# Designing a minibinder for a Nocardia pyrophosphatase

The target is a pyrophosphatase from Nocardia.

Target sequence: MGWAALTAELDAVSQRYAQHHGIQRTPEWFAMKIAEEAGELVQQFLAATGQGRSRGKSPAELSDSVDDEIADVICHALLLAHQRGTDIQTVIDRKWLRRTEPQ

Starting binder: HYSKEEIEDALDEFNEAVKAMRKEYERKGSPSRASKNRVFRALDRLADALGDKEIFSFVRRVFQ

Folding the sequences together gives this model.
């Protein structure tokens, strides 16, 4: 359905993970995770396109790794938005799709 | 000056520096100046290797 339903499921998974590991899920923590996953995404992308080290992965495995990191970036960004109380669809509508508030 | 090896090495250091900063934050509630500076040096190295001064610039803005 929409971003809210997905984010609720992600929040439950992330909360259980954080509780198990004794992690405080602050906005700063999510920002660090986003930076970490973005760096991994770039690294896997370079490997998948022949611009970096394959590290023993086949082309199919490299392609899967890129998709995994895309998902990691998206999920952590959604969780940061949720932590901040951001209505991400409204922001996307305004910022990217040029859909402003109803007048 | 761009080489695949230098880009890969700079990215490895960035990834390790960010991970170390995150782990320190988890233990102590804030990153030390040293761990933030390691990340900033890694960003500078990566920017030089890619020819892009603004690569991942949001990291510097958040933690400066």
């Amino acid at each position: 359905m929409g971003w809210a339903a997905l984010t609720a499921e992600l929040d439950a998974v992330s909360q259980r993970y954080a509780q198990h590991h004794g992690i405080q899920r602050t906005p700063e923590w999510f920002a660090m995770k986003i930076a970490e996953e973005a760096g991994e995404l770039v690294q896997q992308f370079l490997a998948a396109t022949g611009q970096g080290r394959s590290r023993g992965k086949s082309p199919a495995e490299l392609s899967d790794s890129v998709d995994d990191e895309i998902a990691d970036v998206i999920c952590h960004a959604l969780l940061l938005a949720h932590q901040r109380g951001t209505d991400i669809q409204t922001v996307i509508d305004r910022k990217w799709l040029r859909r402003t508030e109803p007048q | 000056h761009y080489s695949k090896e230098e880009i890969e090495d700079a990215l490895d250091e960035f990834n390790e520096a960010v991970k170390a900063m995150r782990k320190e934050y988890e233990r102590k509630g804030s990153p030390s100046r040293a761990s933030k500076n390691r990340v900033f040096r890694a960003l500078d190295r990566l920017a030089d290797a890619l020819g892009d001064k603004e690569i991942f610039s949001f990291v510097r803005r958040v933690f400066q």

All structures and binding changes here are computer predictions, not measurements.

## The binder's first helix and a loop

Problem: Is the binder with Phe14Met predicted to bind the target more strongly?

Solution: No, it appears to bind more weakly. Phe14, in the binder's first helix, rests on target Gly39; with methionine, no reliable pose emerges. Glycine leaves the helix surface exposed, and a flat ring probably covers it better than a flexible chain.

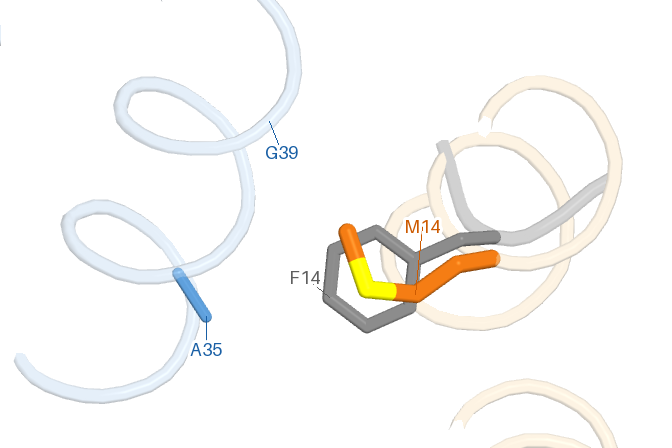
Phe14Met near target Ala35 and Gly39, with the old side chain gray, the new one orange and target residues blue. Here and below, any dashes link polar atoms that lie close in one sampled model; the text goes by what most predictions agree on, which may be fewer bonds.

Problem: Is predicted binding preserved, improved or reduced following Asp9Val + Arg22Tyr + Glu26Ala?

Solution: Greatly reduced, and the pose becomes uncertain. These first-helix substitutions remove salt bridges from Asp9 to target Arg53 and from Arg22 to target Glu36, plus Glu26's hydrogen bond to target Trp29. Any of these losses could matter.

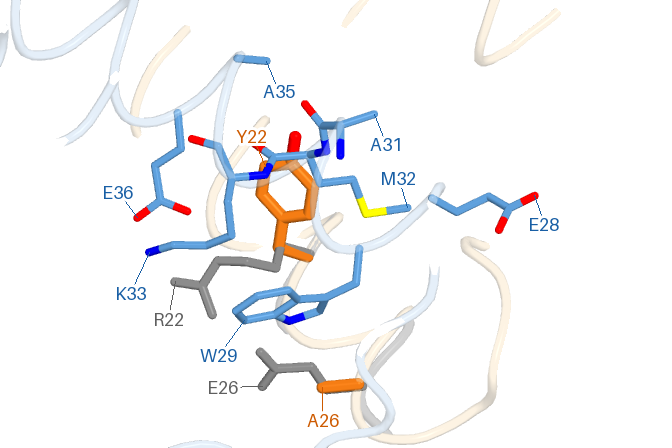
Arg22Tyr + Glu26Ala, overlaid on the earlier pose, near target Trp29, Lys33 and Glu36.

Problem: How does Phe56His stack up against the current lead, still the starting binder?

Solution: Behind it in predicted binding, with no dependable placement. Phe56 reaches from a loop to target Ala38 and Gly39. This nonpolar patch likely suits the smaller, more polar histidine poorly.

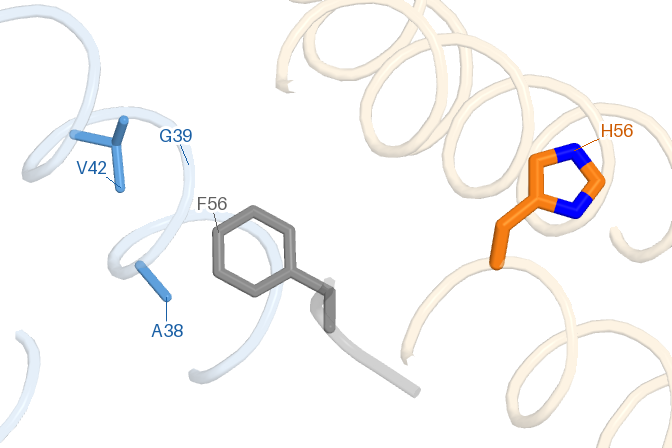
Phe56His, overlaid on the earlier pose, near target Ala38, Gly39 and Val42.

Problem: True or false: with Tyr25Phe, the binder is predicted to bind less well than the current lead.

Solution: False; it is expected to bind about as well. This first-helix ring still lies against target Glu28, Trp29 and Met32. Only the hydrogen bond to target Thr26 goes, suggesting the hydroxyl adds little. The lead keeps tyrosine.

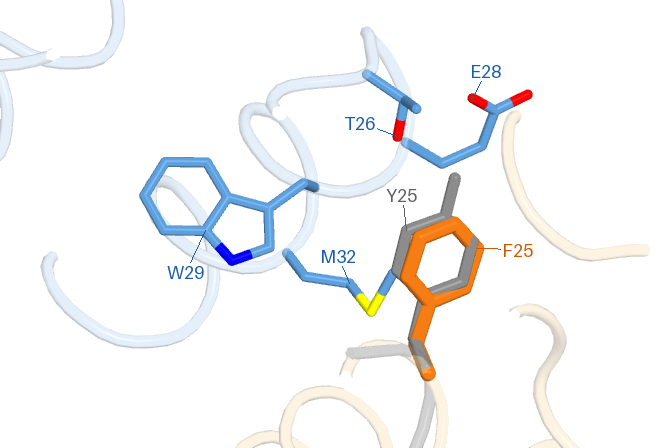
Tyr25Phe among target Thr26, Glu28, Trp29 and Met32.

## The binder's third helix

Problem: Is Phe63Gln expected to enhance or reduce affinity?

Solution: It is expected to reduce it sharply, leaving the complex poorly defined. Phe63 sits against target Met32, whose greasy side chain probably prefers an aromatic ring to a polar amide.

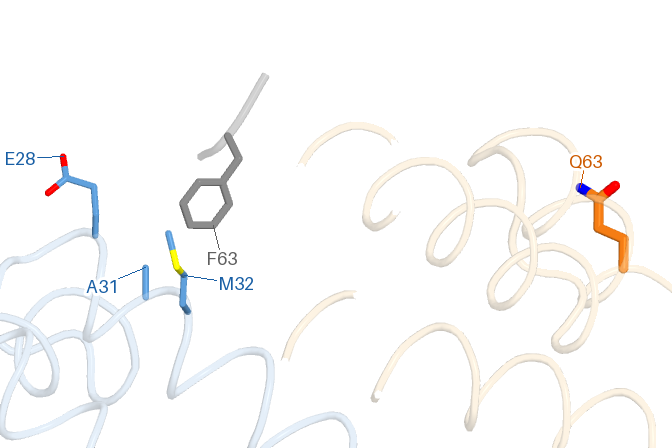
Phe63Gln, overlaid on the earlier pose, near target Glu28, Ala31 and Met32.

Problem: Is the Phe58Val candidate predicted to bind more strongly?

Solution: No, it appears weaker, and its position on the target is uncertain. Phe58 covers target Ile34 and Ala35, which valine may be too short to reach.

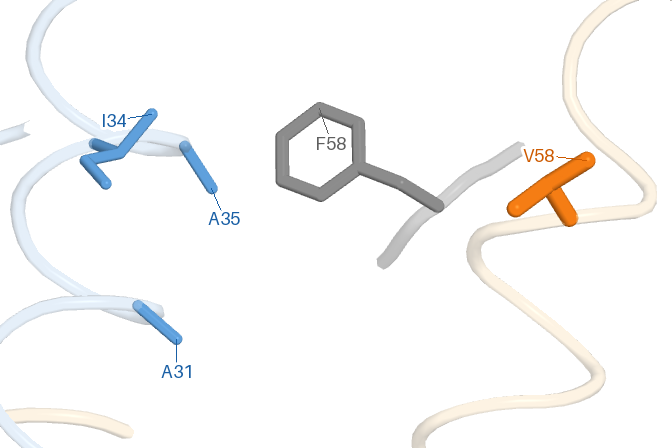
Phe58Val near target Ala31, Ile34 and Ala35.

## Binder positions 7 and 31

Problem: Does Ile7Lys preserve, improve or reduce predicted binding?

Solution: It improves it greatly, and this candidate becomes the current lead. Ile7, in the first helix, only grazes target Leu46, and lysine makes no lasting contact. The contacts do not explain the gain, though a charged side chain may suit an exposed position.

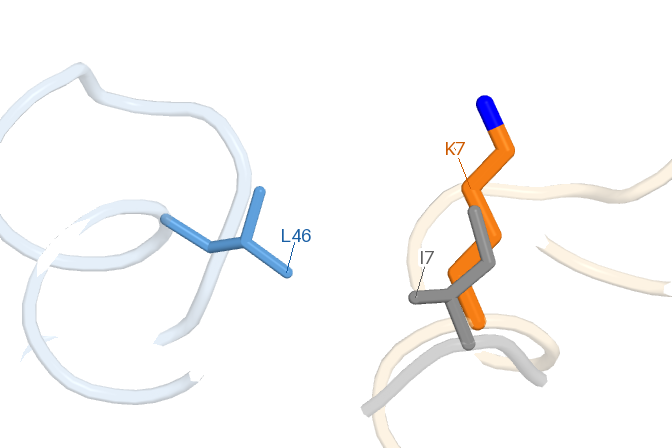
Ile7Lys near target Leu46.

Problem: How does Pro31Val compare with the current lead?

Solution: It comes out ahead in predicted binding and is carried forward. Both residues touch target Met32 from a binder loop, so the contacts offer no explanation. Replacing proline might let the loop settle more comfortably.

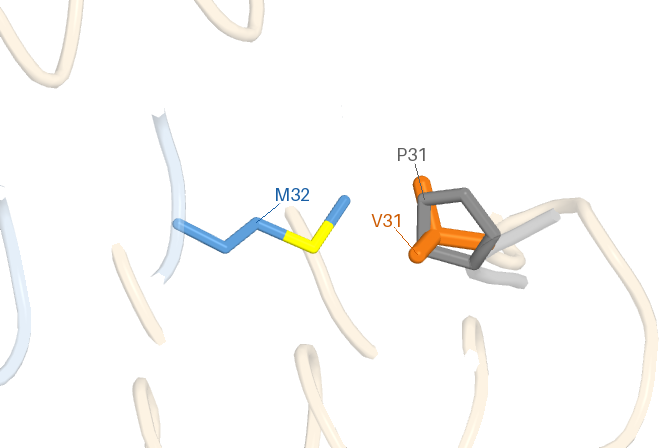
Pro31Val beside target Met32.

## Around target Trp29 and Met32

Problem: True or false: Phe14Tyr + Met21Leu + Glu26Asn weakens predicted binding.

Solution: True, by a wide margin. Tyr14 adds a hydrogen bond to the backbone of target Ala35, and Leu21 still meets target Met32. Asn26 keeps the hydrogen bond to target Trp29 but loses packing against it and Ile23. Binder Val31 also leaves Met32. The shorter side chain at 26 is a suspect, but the substitutions' effects are entangled.

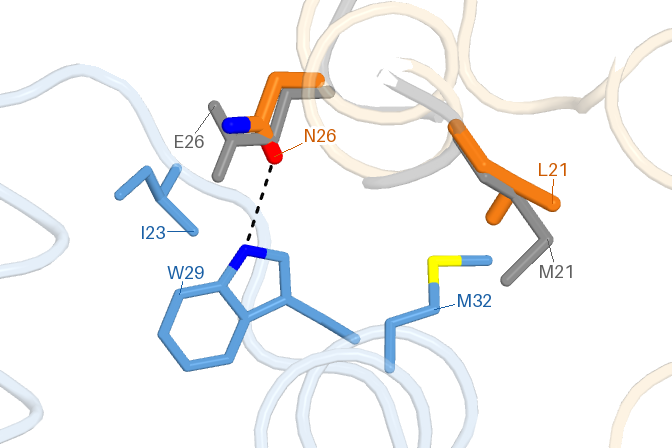
Glu26Asn + Met21Leu near target Ile23, Trp29 and Met32.

Problem: Is Asp9Ser + Tyr25Ala + Glu26Gln expected to raise or lower affinity?

Solution: It is expected to lower it substantially. Ser9 loses the salt bridge to target Arg53. Ala25 still touches target Met32 but gives up Thr26, Glu28 and Trp29. Gln26 keeps glutamate's contacts without its charge. Losing the ring at 25 plausibly hurts, though this candidate does not isolate it.

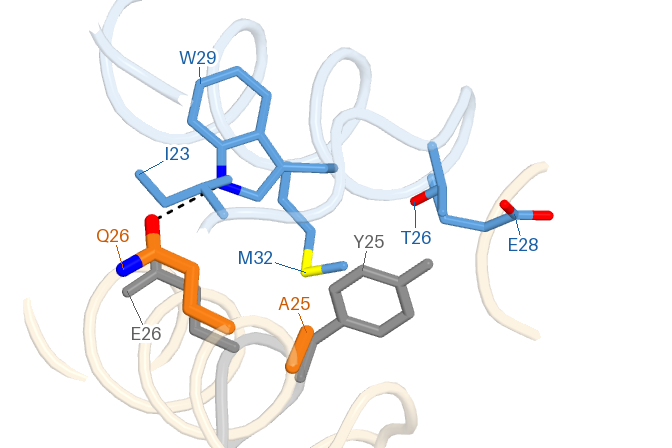
Tyr25Ala + Glu26Gln near target Ile23, Thr26, Glu28, Trp29 and Met32.

Problem: Is the Glu26His candidate predicted to bind more strongly?

Solution: No, it appears far weaker. Histidine still touches target Ile23 but neither packs against nor hydrogen-bonds to Trp29. Glutamate's reach, and perhaps its charge, seem important beside this indole.

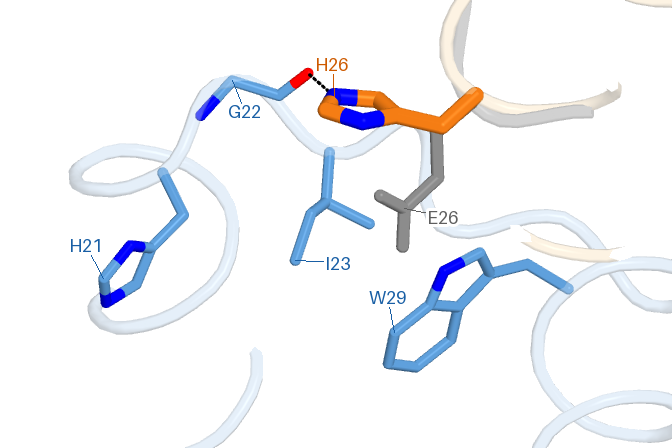
Glu26His near target His21, Gly22, Ile23 and Trp29.

Problem: Is predicted binding preserved, improved or reduced following Phe63Val?

Solution: Greatly reduced. In the current lead, Phe63 covers target Ala31 and Met32; valine holds neither. Binder Val59 and Val62 pick up target Ala35 and Ala31, apparently without compensating. Since glutamine also fared badly, this position seems to need a large ring.

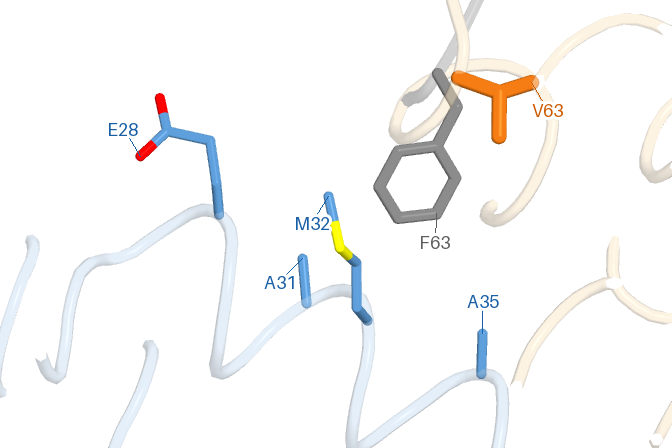
Phe63Val near target Glu28, Ala31, Met32 and Ala35.

## Around target Ala35

Problem: How does Phe14Tyr alone stack up against the current lead?

Solution: Ahead of it in predicted binding, so it becomes the lead. The ring stays on target Gly39 and adds a hydrogen bond to the backbone of Ala35, which binder Val59 now also touches. The hydroxyl likely anchors a ring that already fits. The earlier setback involving Tyr14 therefore probably came from the accompanying substitutions.

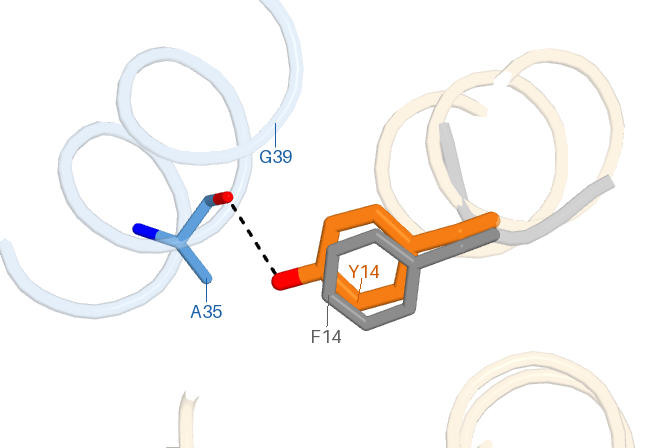
Phe14Tyr beside target Ala35 and Gly39.

Problem: True or false: with Val18Leu + Glu26Gln + Phe56Leu, predicted binding falls below the current lead's.

Solution: True, far below. Leu18, in the first helix, still meets target Ala35 and Glu36, and Gln26 retains its contacts. Leu56 keeps target Ala38 but loses Gly39 and Val42. That reduced coverage may be responsible, although crowding at 18 or the missing charge at 26 could contribute.

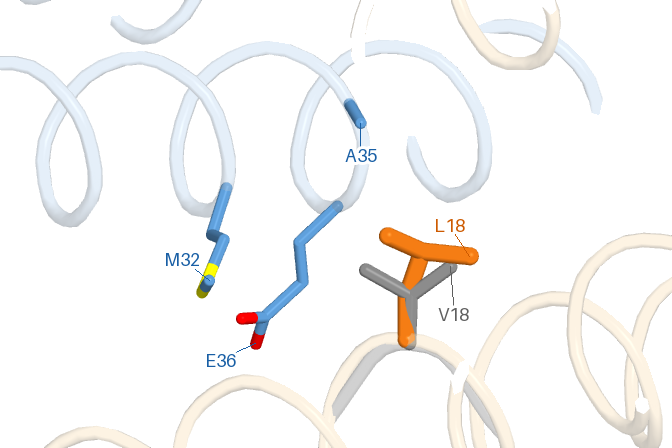
Val18Leu near target Met32, Ala35 and Glu36.

Problem: Is Phe58Trp expected to be affinity-enhancing or affinity-reducing?

Solution: It is expected to be neither, and the lead keeps phenylalanine. Tryptophan covers the same target residues, Ile34 and Ala35. Given the valine result, this site seems to want a ring but gains nothing from a larger one.

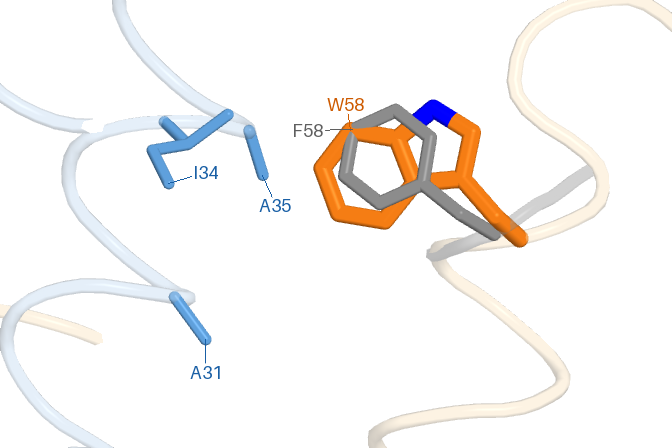
Phe58Trp near target Ala31, Ile34 and Ala35.

Problem: Is Leu11Val + Ala47Gly + Phe63Trp predicted to strengthen binding?

Solution: Yes, it appears stronger, and all three are carried forward. Val11 keeps the first helix against target Val42 and Gln43, while position 47, in the second helix, stays clear of the target. Trp63 extends beyond target Ala31 and Met32 to Ala35 and Glu28, hydrogen-bonding to the latter, as binder Val31 and Val59 lose their contacts. The larger ring is a plausible cause, but it is not tested alone.

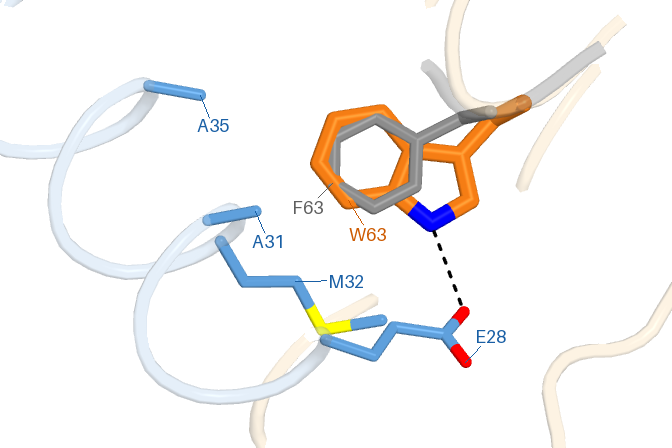
Phe63Trp among target Glu28, Ala31, Met32 and Ala35.

## Around target Gln43

Problem: Does Asp12Val + Asn15Phe + Trp63Phe preserve, improve or reduce predicted binding?

Solution: It reduces it. In the first helix, Val12 and Phe15 both give up hydrogen bonds to target Gln43, and Val12 also loses the salt bridge to target Arg55. Phe63 withdraws from target Glu28 and Ala35. New packing, including Phe15 on target Glu40, apparently cannot offset these combined losses.

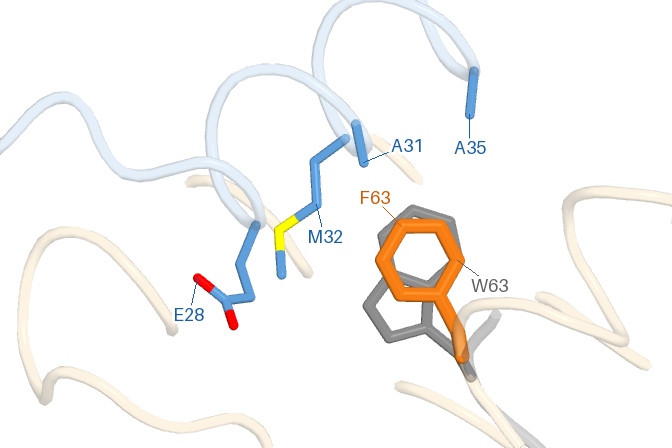
Trp63Phe near target Glu28, Ala31, Met32 and Ala35.

Problem: How does Asp12Gln compare with the current lead?

Solution: Roughly level in predicted binding, so aspartate stays. Glutamine keeps the hydrogen bond to target Gln43 and drops the salt bridge to Arg55, while binder Asn15 gains a hydrogen bond to the backbone of target Glu40. The salt bridge seems dispensable, or at least replaceable.

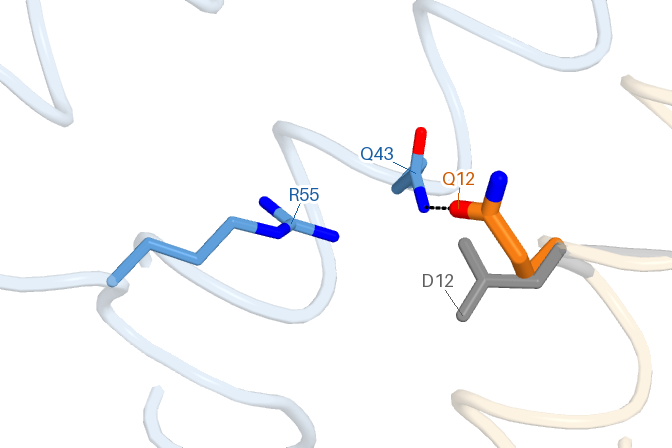
Asp12Gln near target Gln43 and Arg55.

## What this target wants from a binder

The best design carries Ile7Lys + Leu11Val + Phe14Tyr + Pro31Val + Ala47Gly + Phe63Trp. It is predicted to bind far better than the starting binder, with a confidently modelled interface.

Final binder: HYSKEEKEDAVDEYNEAVKAMRKEYERKGSVSRASKNRVFRALDRLGDALGDKEIFSFVRRVWQ

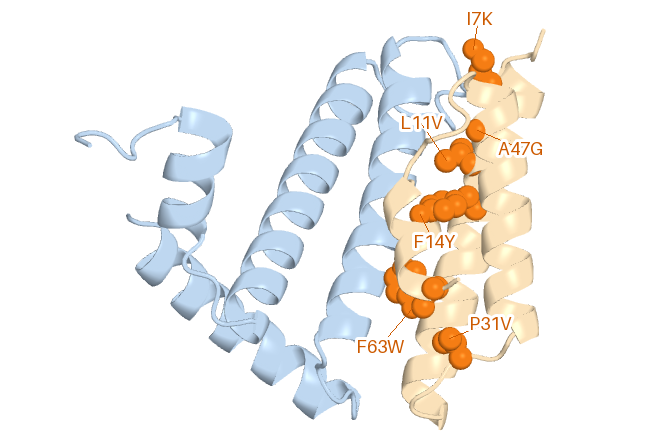
The final complex, with the target pale blue, the binder pale orange and side chains that differ from the start as orange spheres.

The predictions favor aromatic rings along the target's helical surface: binder Tyr14 over Gly39, bonded to the Ala35 backbone; Phe56 over Ala38, Gly39 and Val42; phenylalanine or tryptophan at 58 against Ile34 and Ala35; and a large ring at 63, probably best as tryptophan, against Ala31 and Met32. Either tyrosine or phenylalanine serves at 25, beside target Trp29.

They also favor keeping binder Glu26 against target Trp29 and, less certainly, Arg22 paired with target Glu36 and hydrogen-bonding side chains at 12 and 15 facing target Gln43. Lys7 and Val31 help for reasons the contacts leave unclear. The changes to avoid are trading the interface rings for smaller or more polar side chains and replacing Glu26, which is predicted to weaken binding in every candidate that does so, though only histidine is tested alone.